# Sequence changes in a minibinder against a Micromonosporaceae DUF1877 family protein

The target is a DUF1877 family protein from Micromonosporaceae.

Target sequence: MGVLYDYFVAASDDEAASMIEDGPDGELLVLELKGLDPLRLVDVESLLTGVSLNAICERAPFLRVIAALNNDHQLVLSLNDKLRDALARATAEELTAVAAPWAETTGCVQQEDIDALKDLLREFAMLAREARADRAHLYCWVCV

Starting binder sequence: SYIQRLERLAFAFYRGDPSESAQSLARELRRIAEEAADGEPPEEFGGSPEADRRLIGIFAEELLELVEARL

Predicted starting complex, target first:
């Protein structure tokens, strides 16, 4: 079973939803991180902000389904702006420091995997900084 | 909420919580998938009931696959 997660920036839910059929021109998520990949970003927010996982999940929907094409098993999700803000504010040092703890939530303990997660976190931060600068939001296209 | 339940189970699995066996995790994940498919629509995602159920199913089945590989 392979699920494609593609993260991207859009100015509004309507613009993001327009990507439902073909997906965005965004980066592909690491498919090697099987399991709850969009929900793994709750851990990233928690590590960056110090807010507990429970508090993040109780506060507001971390993600929302804004478009679906059920016959083709495609979804567009919006990600909470507090995640965007945490990633956009993070320094390079902070992103590097959370990679190993984040790897533990995925079972990745090899140094090569941790280095790959550092690169992935930098890519998420770049997207988040673009979104924040443009007063836009983070989204995820899911293709089953 | 389904998000909180799924995050708790993922945390238990990846951290290797000794109080949570792989069989216990698999049973709970199957229950979540069944509840989402057959029960009241999830409230956490704001989509149509069918889309929300599909998303919960995707998340639960992905984690279940990893848990079952451990069994």
């Amino acid at each position: 079973m392979g699920v494609l997660y593609d993260y991207f920036v859009a100015a509004s839910d309507d613009e993001a939803a327009s990507m439902i059929e073909d997906g965005p021109d965004g980066e592909l998520l690491v498919l090697e991180l099987k399991g709850l990949d969009p929900l793994r970003l709750v851990d990233v927010e928690s590590l960056l902000t110090g807010v507990s996982l429970n508090a993040i999940c109780e506060r507001a929907p971390f993600l929302r389904v804004i478009a679906a094409l059920n016959n083709d098993h495609q979804l567009v999700l919006s990600l909470n702006d507090k995640l965007r803000d945490a990633l956009a504010r993070a320094t390079a040092e902070e992103l590097t420091a959370v990679a190993a703890p984040w790897a533990e939530t995925t079972g990745c303990v090899q140094q090569e995997d941790i280095d790959a997660l550092k690169d992935l976190l930098r890519e998420f931060a770049m997207l988040a900084r673009e979104a924040r600068a443009d007063r836009a939001h983070l989204y995820c296209w899911v293709c089953v | 909420s389904y998000i909180q339940r799924l995050e708790r189970l993922a945390f238990a699995f990846y951290r290797g919580d000794p109080s949570e066996s792989a069989q216990s995790l698999a049973r709970e994940l199957r229950r979540i998938a069944e509840e989402a498919a057959d029960g009241e629509p999830p409230e956490e995602f704001g989509g149509s009931p069918e889309a929300d159920r599909r998303l919960i199913g995707i998340f639960a089945e992905e984690l279940l696959e990893l848990v079952e590989a451990r069994l």

All structures and binding effects described here are inferred by computation, and none has been measured.

## Design 1: I3->M, E7->Y, E65->Q

Binder I3 and E7 lie in helix 1, and E65 in helix 3. The starting binder is the first parent, meaning the best design so far. It cannot be placed reliably on the target, so these residues have no assignable contacts.

The design underperforms the parent in silico. Its placement is also uncertain despite the added aromatic ring and the loss of two acidic groups, and the changes are dropped.

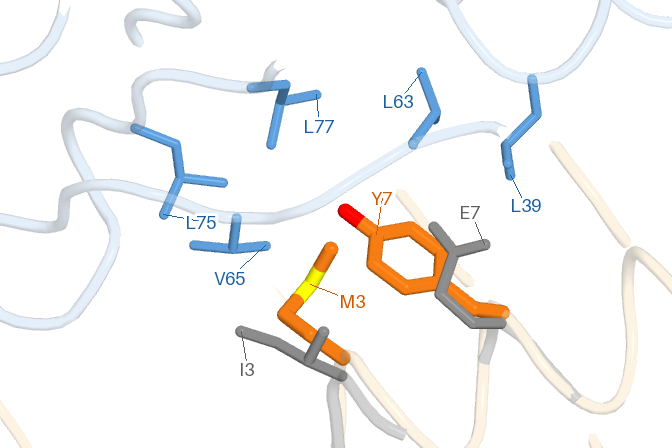
E7->Y and I3->M near target L39, L63 and V65, with the parent overlaid on the new pose; in all close-ups, old side chains are gray, new ones orange and target residues blue. In every panel, a dashed line is a polar contact in that particular model; the description keeps to bonds found in a majority of the models.

## Design 2: L6->W, G46->L

Binder L6 in helix 1 becomes a bulky aromatic, and the flexible loop residue G46 gains a side chain. Neither has a known partner in the parent.

The predicted effect is negative. The extra hydrophobic surface brings no defined binding mode, and the parent is kept.

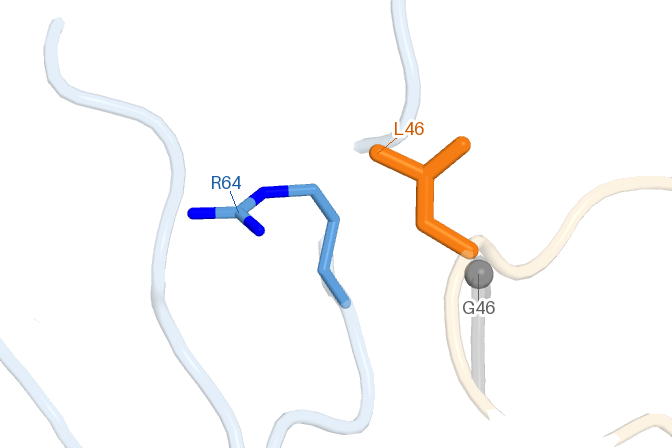
G46->L with target R64.

## Design 3: Y14->A, A51->V

These changes remove a ring from binder helix 1 and add a branched side chain to helix 3, again at positions without established contacts.

Predicted binding is reduced, and both are discarded. With the pose unresolved, the loss cannot be traced to an interaction.

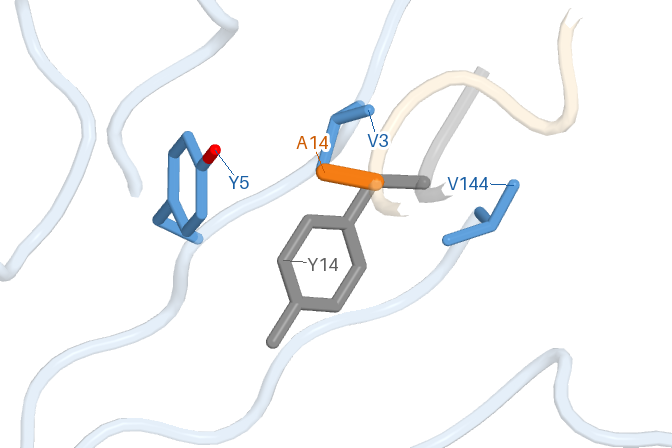
Y14->A near target V3, Y5 and V144, with the parent overlaid on the new pose.

## Design 4: D52->Y, E62->I

Two acidic residues of binder helix 3, whose partners are unknown, give way to an aromatic and an aliphatic residue.

The parent outperforms this design in silico and is retained. Making this helix less polar does not settle the binder onto a site.

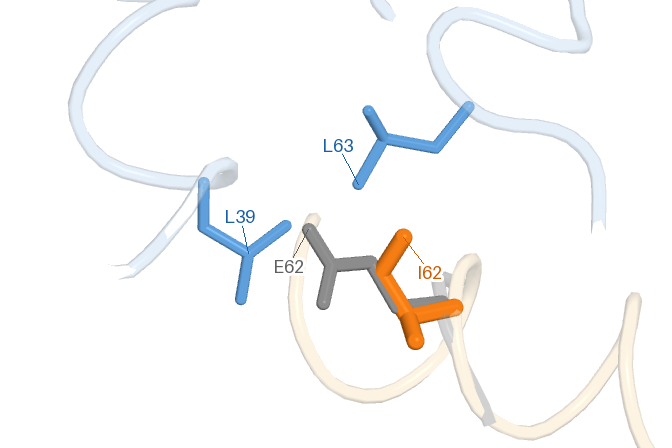
E62->I near target L39 and L63, with the parent overlaid on the new pose.

## Design 5: G47->K, E65->K

Lysines replace binder G47 in the loop and E65 in helix 3, neither of which has defined contacts.

The predicted effect is negative, so neither is kept. Although the target is acidic overall, the added positive charge yields no dependable pose.

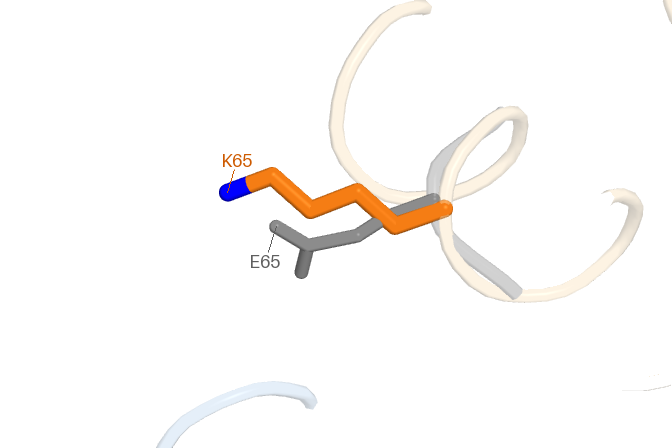
E65->K, with the parent overlaid on the new pose and no target residue close enough to draw.

## Design 6: E44->W

Binder E44, a loop residue with no identified partner, is exchanged for tryptophan.

This design underperforms in silico and is set aside. The complex remains uncertain, so contacts offer no explanation.

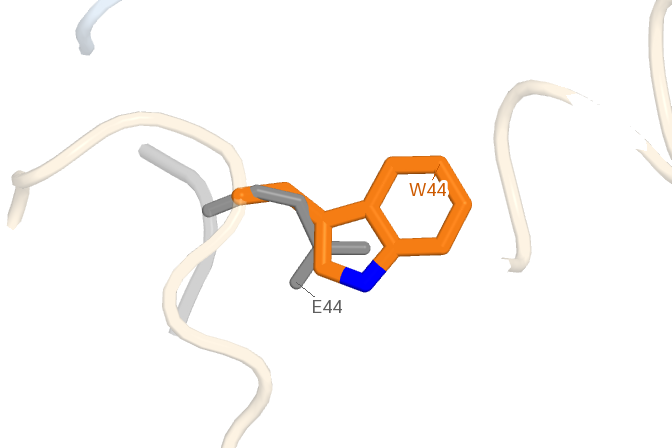
E44->W, with no target residue close enough to draw.

## Design 7: E62->L

Binder E62 in helix 3, still without assignable contacts, is changed alone to leucine.

Predicted binding is reduced and no reliable pose emerges, so E62 stays. Leucine suits helices well, which suggests that the cost comes from losing the carboxylate rather than from disturbing the fold.

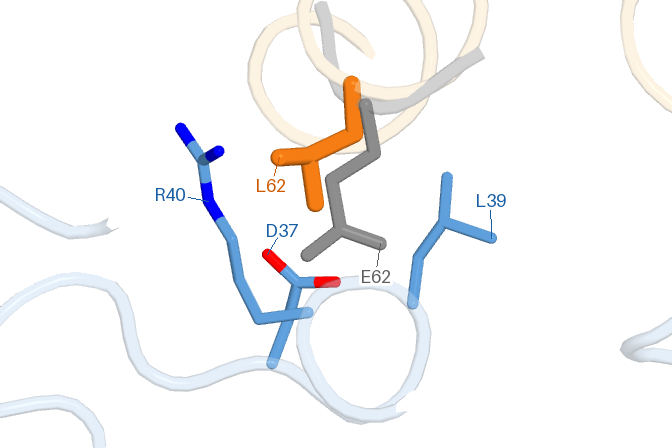
E62->L near target D37, L39 and R40, with the parent overlaid on the new pose.

## Design 8: E7->Q, E62->K

One change neutralizes a charge in binder helix 1, and the other reverses a charge in helix 3. What either glutamate touches in the parent is unknown.

Together they have a negative predicted effect and are dropped. Placement stays ambiguous, and their contributions cannot be separated.

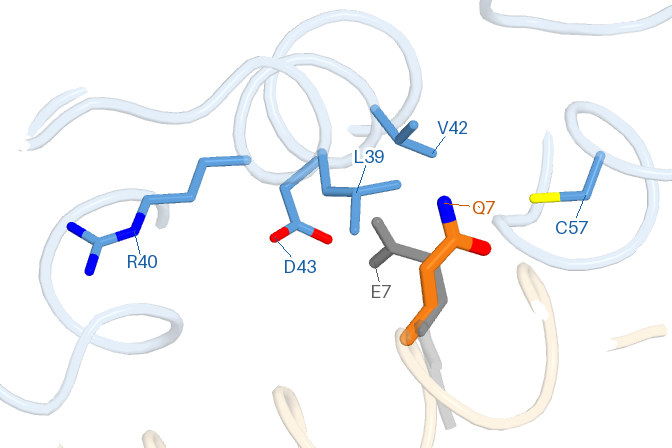
E7->Q with target L39, R40 and D43.

## Design 9: L66->P

Binder L66, late in helix 3 and without defined target contacts, becomes proline.

The design underperforms in silico, has no settled pose and is discarded. Proline lacks the amide hydrogen needed for helical hydrogen bonding, so it may disrupt the end of the helix.

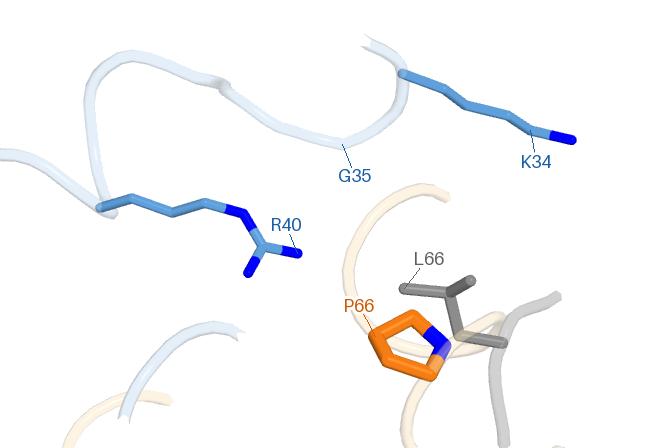
L66->P with target K34, G35 and R40.

## Design 10: I3->L, L55->F, E62->N

Binder I3 in helix 1 becomes its isomer, while helix 3 gains a ring at L55 and loses the charge of E62. None has a known partner in the parent.

Predicted binding is reduced, and the starting binder remains the parent. The uncertain pose gives no basis for blaming a particular change.

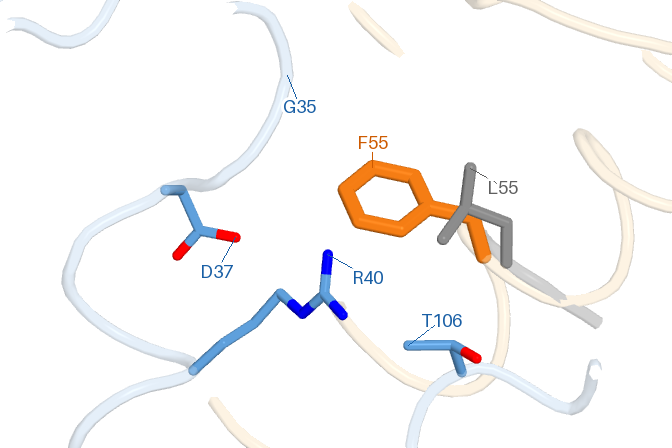
L55->F near target D37, R40 and T106, with the parent overlaid on the new pose.

## Design 11: Q4->L, E7->R, F11->L

Binder Q4, E7 and F11 occupy successive turns on one face of helix 1. Their contacts in the parent are undefined.

This design outperforms the parent in silico, and all three changes are carried forward. The binder now adopts a well-defined pose against a helical part of the target. Binder L4 rests on target L53, N54 and C57, binder R7 forms a salt bridge with target D43 and touches L53, and binder L11 lies against target T105. The leucines plausibly give the helix a nonpolar stripe that fits this surface, although no change is tested alone.

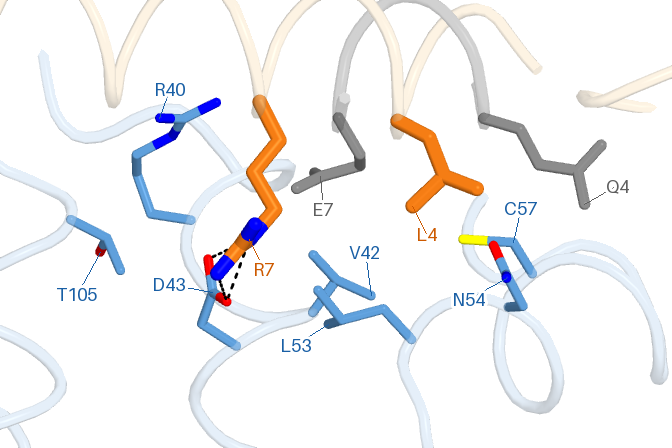
E7->R and Q4->L with target D43, L53, N54 and C57.

## Design 12: R15->M, G47->M, I58->W

In the new parent, binder R15 in helix 1 forms a salt bridge with target E104. Binder G47 in the loop grazes target V65, and binder I58 in helix 3 packs against target V3 and V144.

Predicted binding is sharply reduced, and the changes are rejected. The defined pose is lost. Tryptophan may be too large for the space between the valines, or the loop may need the flexibility of glycine; this design alone cannot exclude the lost salt bridge either.

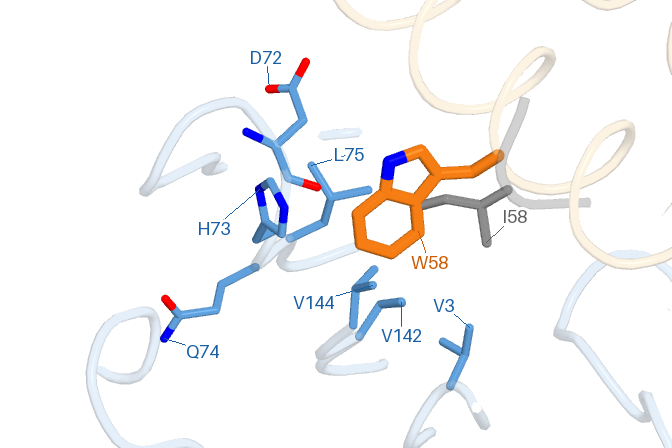
I58->W with target V3, L75 and V144.

## Design 13: L11->R, G46->L, I58->A

Binder L11 contacts target T105, binder G46 lightly brushes target V65, and binder I58 sits against target V3 and V144.

The predicted effect is strongly negative, and the parent stands. Again the binder cannot be placed reliably. Arginine puts a charge at a packing position, leucine restricts the loop, and alanine probably falls short of the valines. Both designs that replace I58 lose the pose, but both also replace a loop glycine, so the cause stays open.

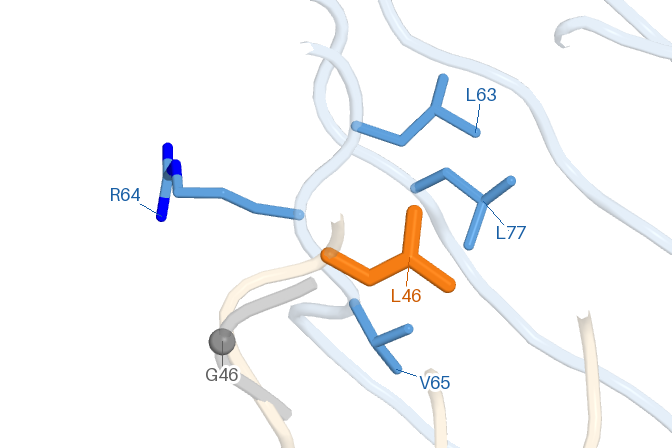
G46->L near target L63, R64 and V65, with the variant overlaid on the parent's pose.

## Design 14: I3->M, R15->M

Near the start of helix 1, binder I3 touches target L39 and C57. At its far end, binder R15 pairs with target E104.

Predicted binding is improved, and this design becomes the parent. Binder M3 keeps the old contacts and also reaches target V42 and F62, suggesting that a longer, flexible side chain fills this hydrophobic patch better. Binder M15 trades the salt bridge for packing on target E104 and T105. Binder R7 also gains contact with target L39 and R40 and a hydrogen bond to the T105 backbone.

The methionines share the credit. R15->M is evidently tolerated, which points to the other changes in design 12. I3->M also appears in design 1, so its value may depend on its accompanying changes or on an established pose.

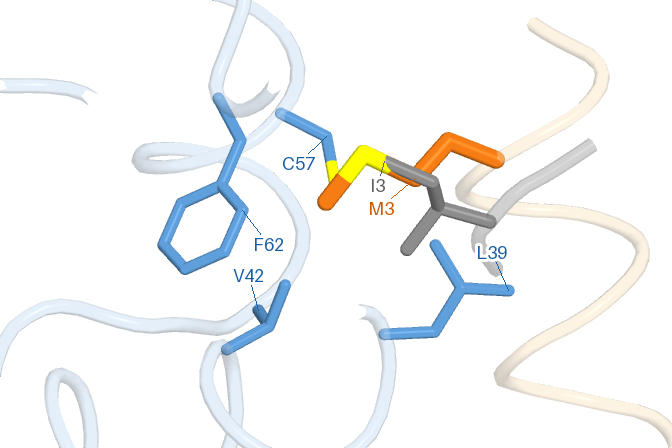
I3->M with target L39, V42, C57 and F62.

## Design 15: R7->E

This change restores the starting residue. Binder R7 forms a salt bridge with target D43, hydrogen bonds to the T105 backbone and packs against L39, R40, D43 and L53, which puts it close to the positive charge of R40.

The predicted effect is positive, and E7 is carried forward. It forms a salt bridge with target R40, while lying near the like charge of D43. Binder L4 loses contact with target L53, and binder Y14 loses a hydrogen bond to target R40.

Either charge at position 7 thus meets both attraction and repulsion. Pairing with R40 appears to be worth more, even with fewer contacts. The result also suggests that the leucines drive the gain in design 11.

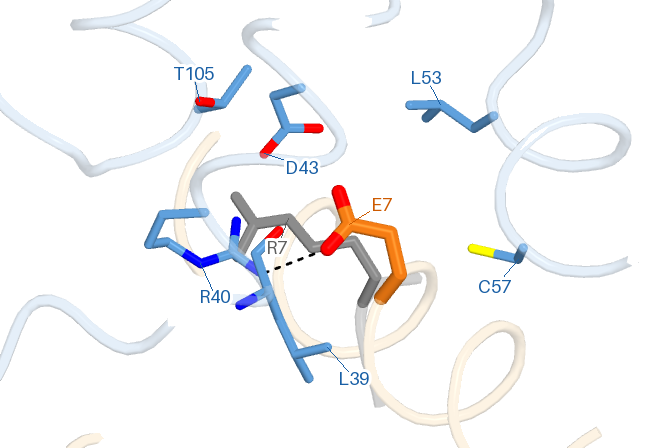
R7->E with target R40, D43 and L53.

## Design 16: E7->R, E43->T, A51->T

Binder E7 pairs with target R40 and lies near D43. Binder E43 in the loop makes no persistent contact, and binder A51 in helix 3 only skims target V65, A68, D72 and L75.

The design underperforms in silico, so the parent is kept. Binder R7 recovers its salt bridge to target D43 and its hydrogen bond to the T105 backbone, and binder L4 regains target L53. Binder T43 stays unengaged. Binder T51 packs on target V65 and D72 and hydrogen bonds to D72, while binder L55 loses target L75. Given design 15, arginine at position 7 is a likely cause, although the threonines may contribute.

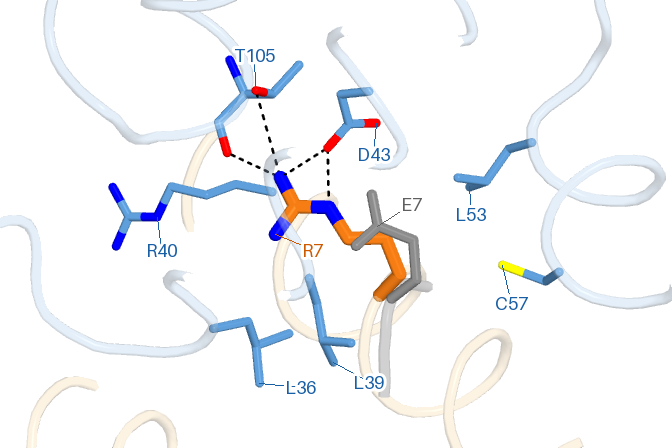
E7->R with target L39, R40, D43 and T105.

## Design 17: L6->I, D52->N, R54->S

Binder L6 in helix 1 packs against target L39. In helix 3, binder D52 makes marginal contact with target V65, and binder R54 lies along target D72 and H73, hydrogen bonding to H73.

Predicted binding is improved, and all three changes are kept. Binder I6 and N52 have the same partners as their predecessors. Binder S54 gives up target H73 and hydrogen bonds to D72, and binder L4 again touches target L53. A short hydroxyl side chain may fit this loop better than arginine, and N52 removes a negative charge facing an acidic target, but neither effect is isolated.

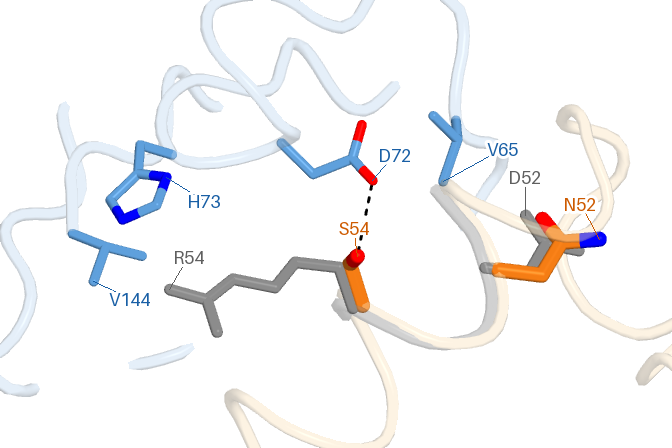
R54->S and D52->N with target V65, D72 and H73.

## The resulting binder

Design 17 is the best overall. It far outperforms the starting binder in silico, and its interface is predicted with confidence. It carries I3->M, Q4->L, L6->I, F11->L, R15->M, D52->N and R54->S.

Final binder sequence: SYMLRIERLALAFYMGDPSESAQSLARELRRIAEEAADGEPPEEFGGSPEANRSLIGIFAEELLELVEARL

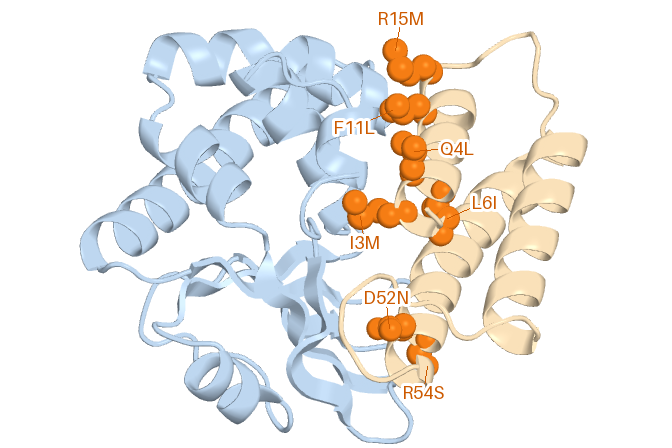
The whole final complex, with the target in pale blue, the binder in pale orange and side chains that differ from the start as orange spheres.

## What the predictions favor against this target

The predictions favor a largely nonpolar face on binder helix 1. Flexible M3 fits target L39, C57, F62 and L63, aliphatic L4 covers L53, N54 and C57, and I6 adds to the packing on L39. Binder L11, Y14 and M15 gather around target T105. Within this face, position 7 does better as a glutamate paired with target R40 than as an arginine paired with D43. At the edge, binder S1 and R8 hydrogen bond to target E58 and N54, respectively.

The loop and helix 3 supply the rest of the modelled interface, mostly through unchanged residues. Binder F45 packs on target L63 and makes a backbone hydrogen bond to the strand at V65. Hydrophobic binder residues cover the neighboring surface: L55 on target L75 and L77, I58 on V3 and V144, and F59 on D37, P38, L39 and L63. Small, polar binder S54 suits target D72. Binder E62 hydrogen bonds to target Y5 and the V3 backbone, which may explain why every design replacing it underperforms, although those designs lack reliable poses.

The predictions disfavor arginine at binder position 7, leucine at 62 and proline at 66. On the weaker evidence of combined changes, they also argue against arginine at 11, a much larger or smaller residue at 58, and bulky replacements for the glycines at 46 and 47.